The starting design is a helical minibinder of 83 residues with no well-defined position on its target, a CUB domain of human CUB and sushi domain-containing protein 1. All structures and outcomes here are computed predictions, untested by experiment.

Target sequence: CPANEVRTGSSGVILSPGYPGNYFNSQTCSWSIKVEPNYNITIFVDTFQSEKQFDALEVFDGSSGQSPLLVVLSGNHTEQSNFTSRSNQLYLRWSTDHATSKKGFKIRYAAP

Starting binder: SVARREVIEFLRRKIEEYKAQGASSDTLEFLIRLADKLIDMVEKGLSVEDLERKRRTVSRLASPEELRDVREMFDRVKAYLSQ

Co-folded model of the target and the binder:
Amino acid sequence: CPANEVRTGSSGVILSPGYPGNYFNSQTCSWSIKVEPNYNITIFVDTFQSEKQFDALEVFDGSSGQSPLLVVLSGNHTEQSNFTSRSNQLYLRWSTDHATSKKGFKIRYAAP
Amino acid sequence: SVARREVIEFLRRKIEEYKAQGASSDTLEFLIRLADKLIDMVEKGLSVEDLERKRRTVSRLASPEELRDVREMFDRVKAYLSQ
Repeated sequence: CPANEVRTGSSGVILSPGYPGNYFNSQTCSWSIKVEPNYNITIFVDTFQSEKQFDALEVFDGSSGQSPLLVVLSGNHTEQSNFTSRSNQLYLRWSTDHATSKKGFKIRYAAP
Repeated sequence: SVARREVIEFLRRKIEEYKAQGASSDTLEFLIRLADKLIDMVEKGLSVEDLERKRRTVSRLASPEELRDVREMFDRVKAYLSQ
């Protein structure tokens, strides 16, 4: 489970640990996406399933968990739109509690 | 220990209070699930850090009518884990 894994490409894929199998309990994983300063980042949610309200992916518009929250994903998201940052950085934090795991997530991101 | 038993009993009383409030609702069901998870955390000896990580997620997703009960239960467990 990565701790602040840095992604500097203009596109990519982020998966919950264990994907396409169920994610693991008691994890805190995080990723940082940084693209060219003049570009935004759009996240596309391909798959998301977690225990609603207890296991969540927090997406912050900036470089850390102190940055403004762009979105929090929890539960089932079968028809997902995209989410676009105002800055050139995103910080993602995946938190799971000590019990109950589900399919997790596959998300893609892209900068123009 | 006596303190551990007391916090677990507090959480079990919250569960009974929610069940006694009548018709099933998403709010009551959520609060019962939260109390059950907190009991399990106490039984497993999870850290204050683990508790606060869970509080962050739960509090961001809780409805306004749930927040008072959420805060009360987390505060009680934190007091136990912090002694």

Each step modifies the best design so far, called the template. Residues belong to the binder unless identified as the target's.

## Step 1: D40H

Under D40H, predicted affinity for the target goes down. The substitution replaces a negative charge on helix 2 with an imidazole ring. Neither version docks reliably, so no contact explains the loss, and the starting design remains the template.

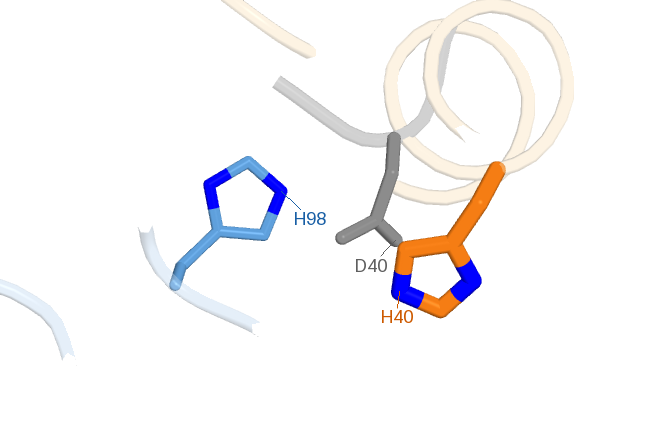
D40H near target H98, with the old side chain in gray, the new one in orange and the target in blue. The close-ups each come from a single predicted structure, whose polar contacts are dashed; only those that persist from model to model count as bonds in the text.

## Step 2: K37H/D40T

The predicted outcome of K37H/D40T is a loss of target engagement. Helix 2 gives up two opposite charges about a turn apart, and the binder still has no settled position. Neither substitution is kept.

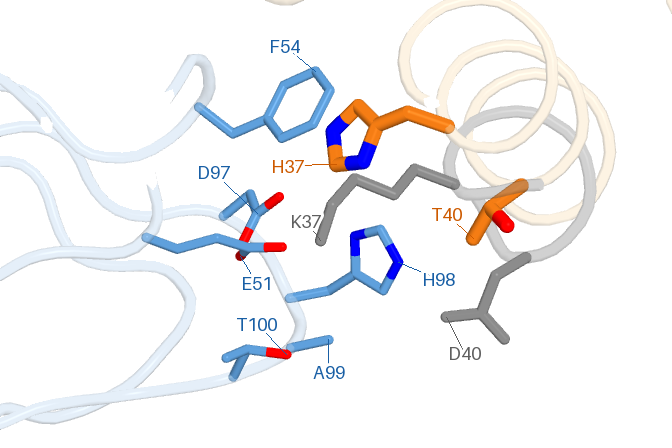
K37H/D40T with target E51, F54, D97 and H98 among the surrounding residues.

## Step 3: F10W/R53D

Against the template, F10W/R53D is predicted to bind more weakly. An aromatic side chain grows on helix 1 and a charge reverses on helix 3. The docking remains uncertain and the two effects cannot be separated, so the template stands.

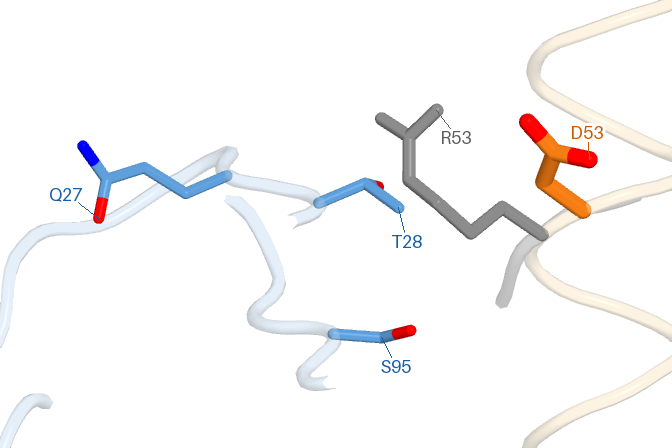
R53D beside target Q27, T28 and S95.

## Step 4: T57M

The verdict on T57M is reduced binding in the prediction. A short, branched, polar side chain on helix 3 becomes long, flexible and hydrophobic. There are no dependable contacts to interpret, and methionine is not retained.

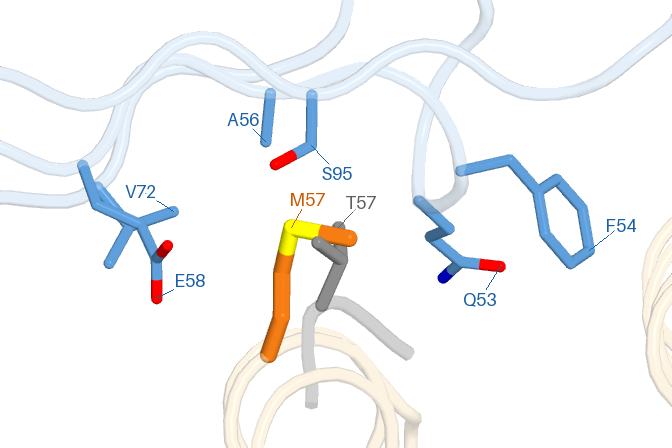
T57M amid target residues including F54, A56 and S95.

## Step 5: F30L/R60Y

With F30L/R60Y, computed affinity falls. Helix 2 loses an aromatic ring, while helix 3 gains one in place of a positive charge. The binder's placement stays unresolved, as does the cause of the loss, and the pair is dropped.

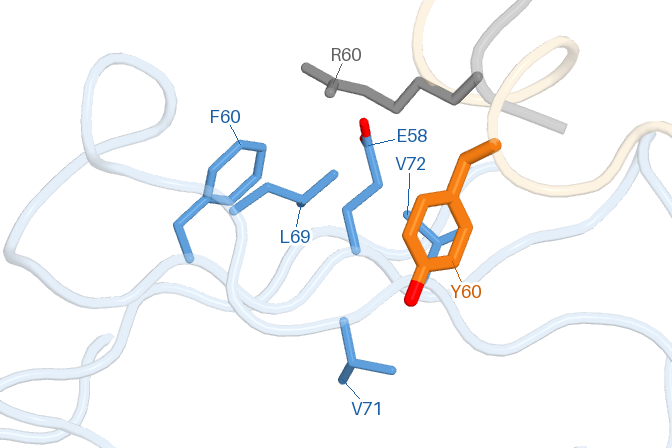
R60Y near target E58, F60, L69, V71 and V72.

## Step 6: E9A/R53N

E9A/R53N brings essentially no change in predicted engagement. Removing a charge from each of helices 1 and 3 does not settle the binder on the target, and the starting design continues as the template.

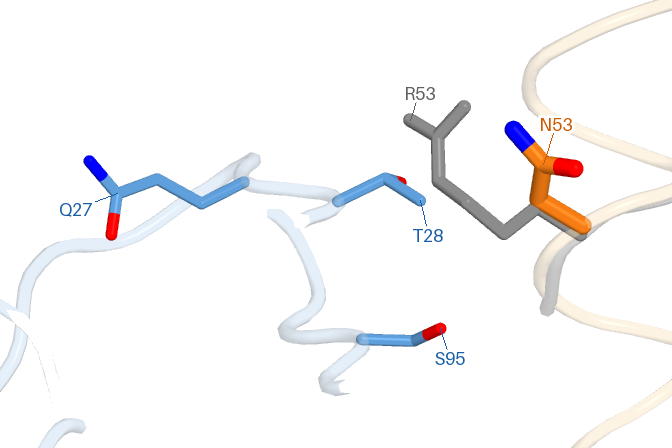
R53N alongside target Q27, T28 and S95.

## Step 7: K54R/T57V

Compared with the template, K54R/T57V is predicted to bind far more strongly. The binder now docks in a defined position. On helix 3, R54 hydrogen-bonds to the backbone of target F54 and rests against target D97, while V57 grazes target F54, A56 and S95.

Arginine's flat guanidinium group offers a broader surface and more hydrogen-bonding directions than lysine's amine, which may help anchor the helix. Valine keeps threonine's shape but replaces its hydroxyl with a methyl, possibly making it easier to bury. The gain belongs to the pair, and both enter the template.

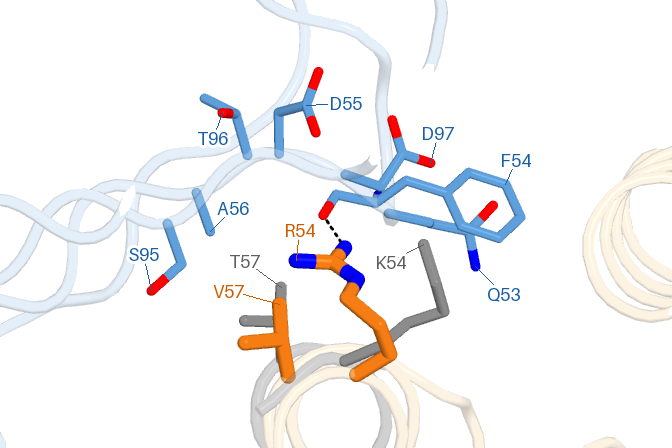
K54R/T57V facing target residues including F54, A56, S95 and D97.

## Step 8: R33F/D40A

The prediction for R33F/D40A is greatly reduced binding. In the template, R33 on helix 2 forms a salt bridge with target E51 and leans on target F54, while D40 contacts and hydrogen-bonds to target H98. Neither new side chain can supply those polar interactions, and the defined docking disappears. Either substitution could be responsible, and both are discarded.

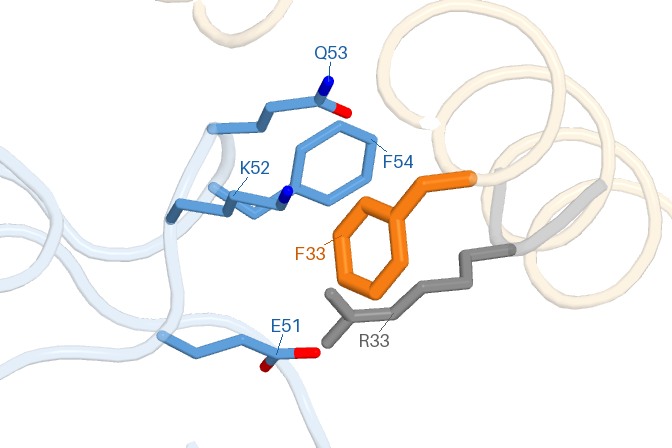
R33F beside target E51, K52, Q53 and F54.

## Step 9: R54H

Under R54H, modelled affinity goes down. Histidine still lies against target D97 but lacks the hydrogen bond to the backbone of target F54. Elsewhere, R60 and E66 lose contacts with target E58 and Q53, while R56 and V57 gain contacts with target S95 and F54, respectively. Histidine probably lacks the reach needed here, and R54 stays.

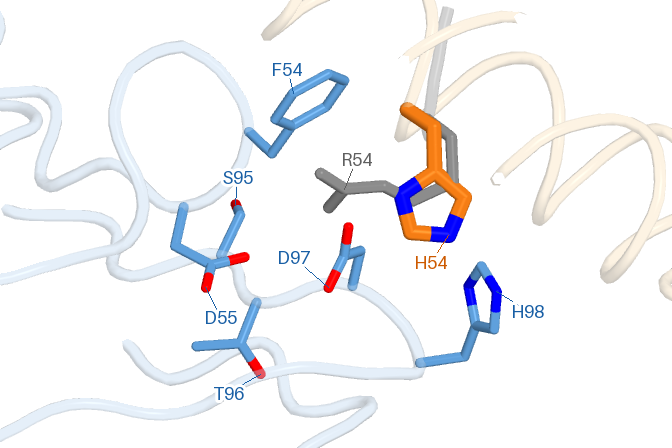
R54H with nearby target residues including F54, D55 and D97.

## Step 10: R56D

The result of R56D is a loss of predicted engagement. R56 on helix 3 sits close to the like charge of target R93, so an acid might seem a better match. Yet aspartate makes no lasting target contact, R60 loses its packing against target E58, and R53 now lies against target T28 and near target R93. Side-chain length may matter more than charge here, and R56 is retained.

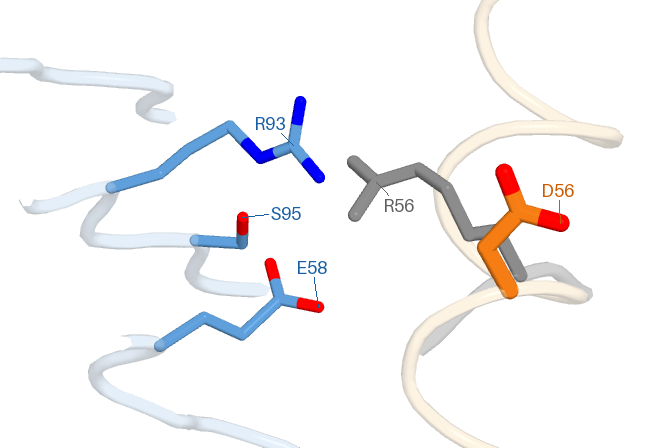
R56D near target E58, R93 and S95.

## Step 11: R33H

Relative to the template, R33H is far weaker in predicted binding. Arginine's salt bridge to target E51 and contact with target F54 give way to a complex with no reliable arrangement. A short, mostly neutral polar ring appears poorly suited to this spot, so the template keeps R33.

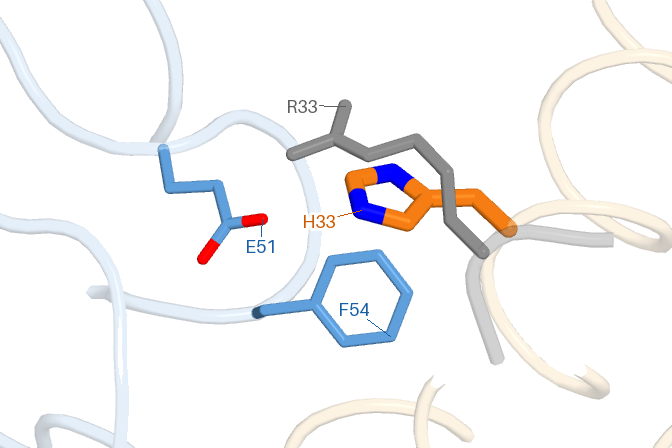
R33H next to target E51 and F54.

## Step 12: G45R

The verdict on G45R is roughly unchanged binding, as computed. This loop position makes no persistent target contact with either residue. D26 gains a salt bridge to target K52, while K37 loses packing against target D97 and H98, and E66 loses its hydrogen bond to target Q53. These shifts may cancel, and G45 stays.

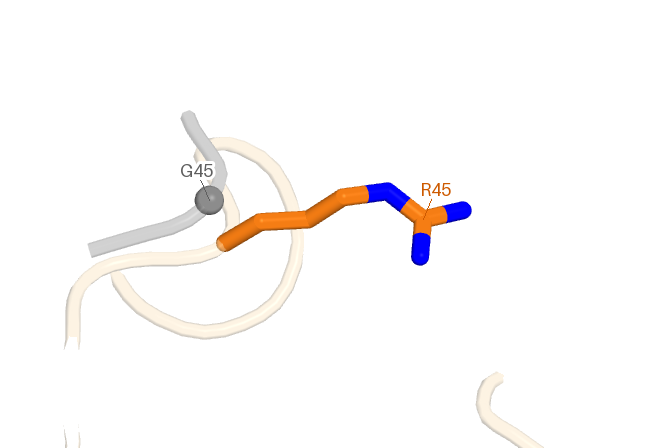
G45R, with no target residue close enough to be drawn.

## Step 13: R53D

With R53D, predicted affinity goes up. The arginine on helix 3 only brushes target T28, and aspartate has no consistent contact at this stage, so no new bond explains the gain. One possibility is that less positive charge suits an arginine-rich helix lying near target R93.

R53D joins the template. It is also part of the losing pair in step 3, which shows that a substitution can deserve another test, alone and in a different background.

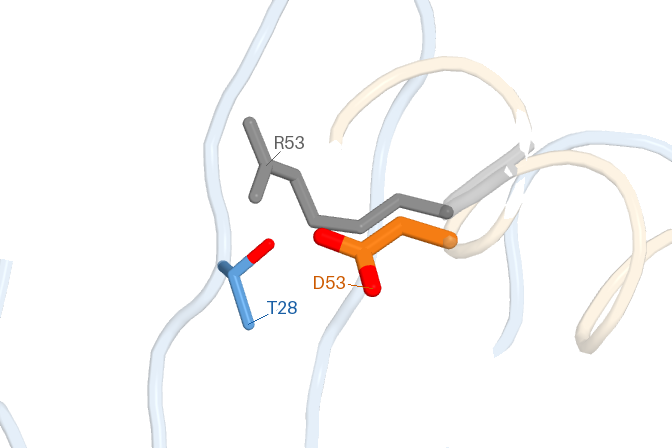
R53D beside target T28.

## Step 14: R33L/M41S

R33L/M41S leaves modelled engagement about the same. On helix 2, L33 keeps the contact with target F54 but gives up the salt bridge to target E51, and S41 only skims target H98, against which methionine rests. R54 gains a hydrogen bond to the backbone of target T96.

The salt bridge at 33 is thus dispensable in this background. Leucine may mimic arginine's aliphatic stem better than the rings tried earlier do. The pair is not carried forward.

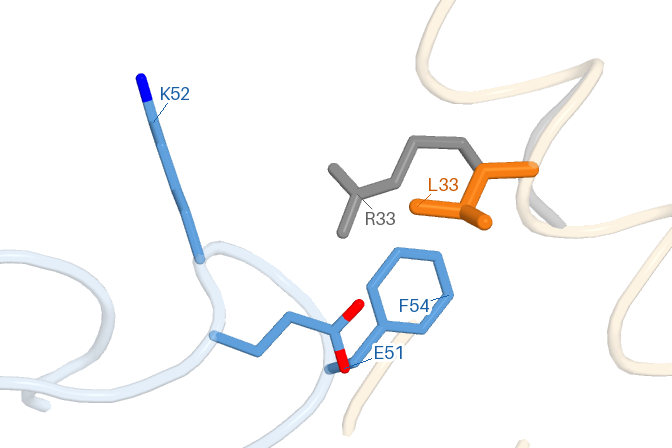
R33L near target E51, K52 and F54.

## Step 15: E43Q/E66Q

Set against the template, E43Q/E66Q is predicted to bind slightly more weakly. Position 43 on helix 2 has no stable target contact either way, and Q66 on helix 4 preserves the hydrogen bond to target Q53. L61 even adds a backbone hydrogen bond with that target residue. The contacts do not account for the small loss, and both glutamates stay.

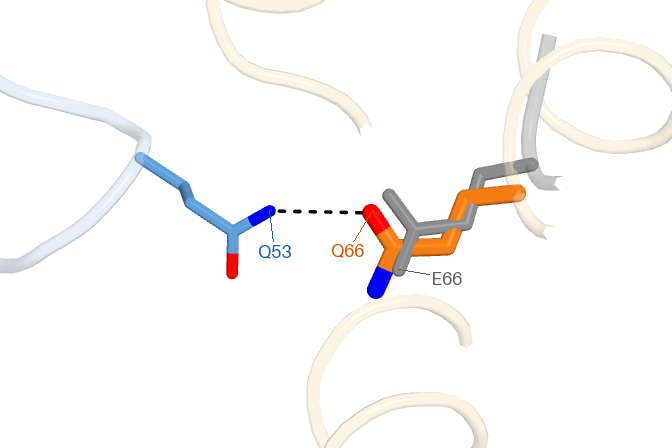
E66Q next to target Q53.

## Step 16: D50R

The computed verdict on D50R is improved binding. Aspartate at this helix 3 position has no regular partner on the target. Arginine lies against target S26 and hydrogen-bonds to target T28 and the backbone of target T96. Elsewhere, R56 gains a hydrogen bond to target S95, and E66 loses its bond to target Q53.

A long side chain with several donors seems to span a gap that aspartate cannot. D50R becomes part of the template.

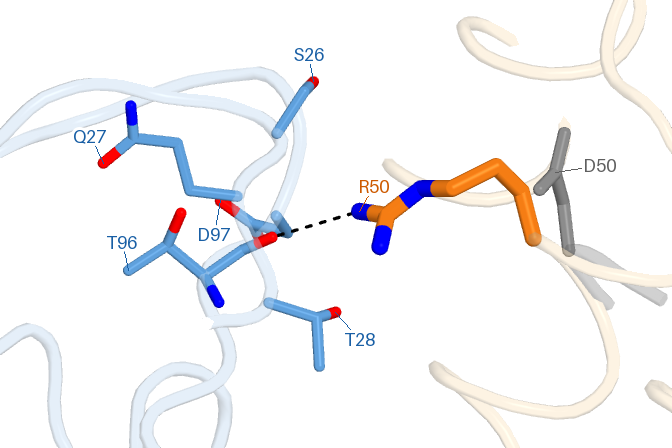
D50R among target S26, Q27, T28, T96 and D97.

## Step 17: S59T

Under S59T, expected affinity holds steady. The substitution adds a methyl group on helix 3, where neither residue engages the target consistently. Nearby, D53 and R54 replace R56 as hydrogen-bond partners of target S95, and R54 gains a salt bridge to target D55. The rearrangement brings no clear benefit, so S59 remains.

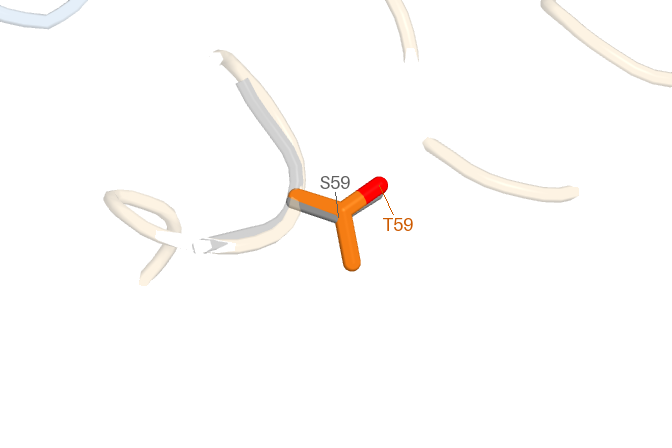
S59T, with no target residue near enough to appear.

## Step 18: D53N/R54H

The outcome of D53N/R54H is a large loss of predicted engagement. In the current template, D53 hydrogen-bonds to target T28, a bond that asparagine does not keep. H54 still touches target D97 but loses the backbone bond to target F54 and the contact with target T96.

R50 also loses its hold on target S26 and T96, and R56 its bond to target S95. New packing by R56 and V57 does not appear to compensate. The polar contacts along helix 3 may depend on one another, and the pair is rejected.

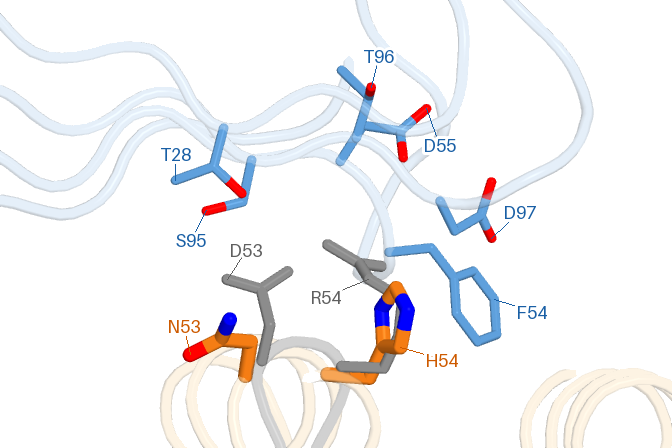
D53N/R54H facing target residues including T28, F54, T96 and D97.

## Step 19: D53E/R54N

Versus the template, D53E/R54N gives weaker predicted binding. Glutamate preserves the hydrogen bond to target T28, but N54 loses the backbone bond to target F54 and only grazes target T96 and D97. L46 replaces K37 against target H98, and V57 settles against target F54. The shorter residue at 54 is the likelier cause, consistent with step 9, although this pair does not isolate it. The template is unchanged.

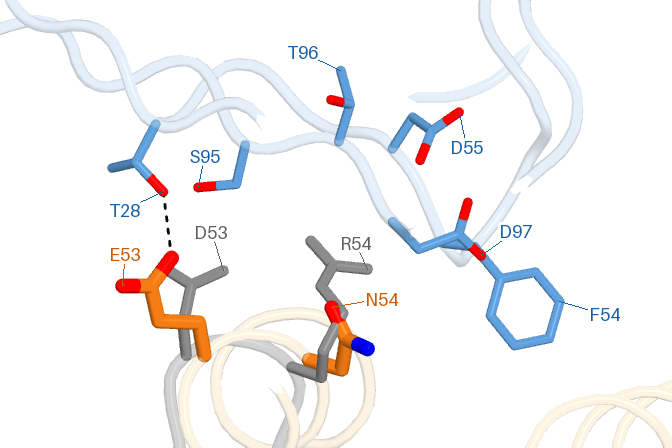
D53E/R54N with target T28, F54, T96 and D97 among the residues shown.

## The final design and what the target favors

The best design is the template from step 16, carrying D50R/R53D/K54R/T57V. It is predicted to bind far better than the start, with moderate confidence in the modelled interface.

Final binder: SVARREVIEFLRRKIEEYKAQGASSDTLEFLIRLADKLIDMVEKGLSVERLEDRRRVVSRLASPEELRDVREMFDRVKAYLSQ

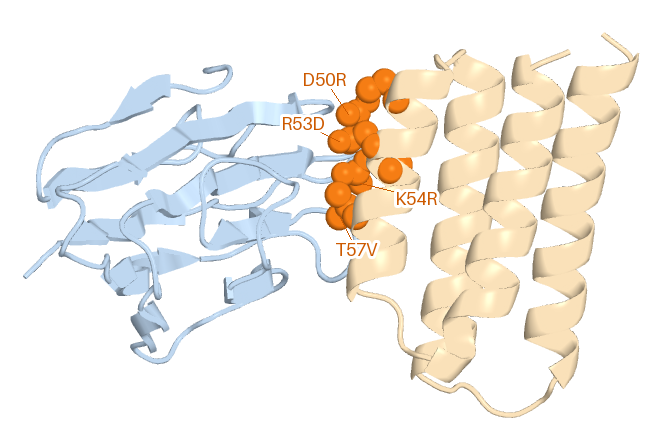
The final complex, with the target in pale blue, the binder in pale orange and side chains that differ from the start as orange spheres.

The predictions favor an interface carried by helices 2 and 3. F30, L34 and V58 surround target F54 with hydrophobic surface, joined by R33 and K37. Both basic residues pair with target E51, and K37 also pairs with target D97. D40 and M41 give target H98 a hydrogen-bond partner and a nonpolar neighbour. R56 and R60 form salt bridges with target E58, while R60 and L61 cover the patch around target V72. Several of these roles rest on the modelled structure alone.

On helix 3, the predictions favor long hydrogen-bond donors that reach the target's backbone, with arginine the best residue tried at both 50 and 54. They prefer aspartate to arginine at 53, and support a compact valine at 57 in combination with R54. Position 33 appears to need an aliphatic stretch against target F54, with or without a charge.

They argue against shorter side chains at 54, aspartate at 56, and histidine at 33, as well as phenylalanine at 33 combined with alanine at 40. Substitutions at 45 and 59, which do not engage the target directly, offer no predicted gain.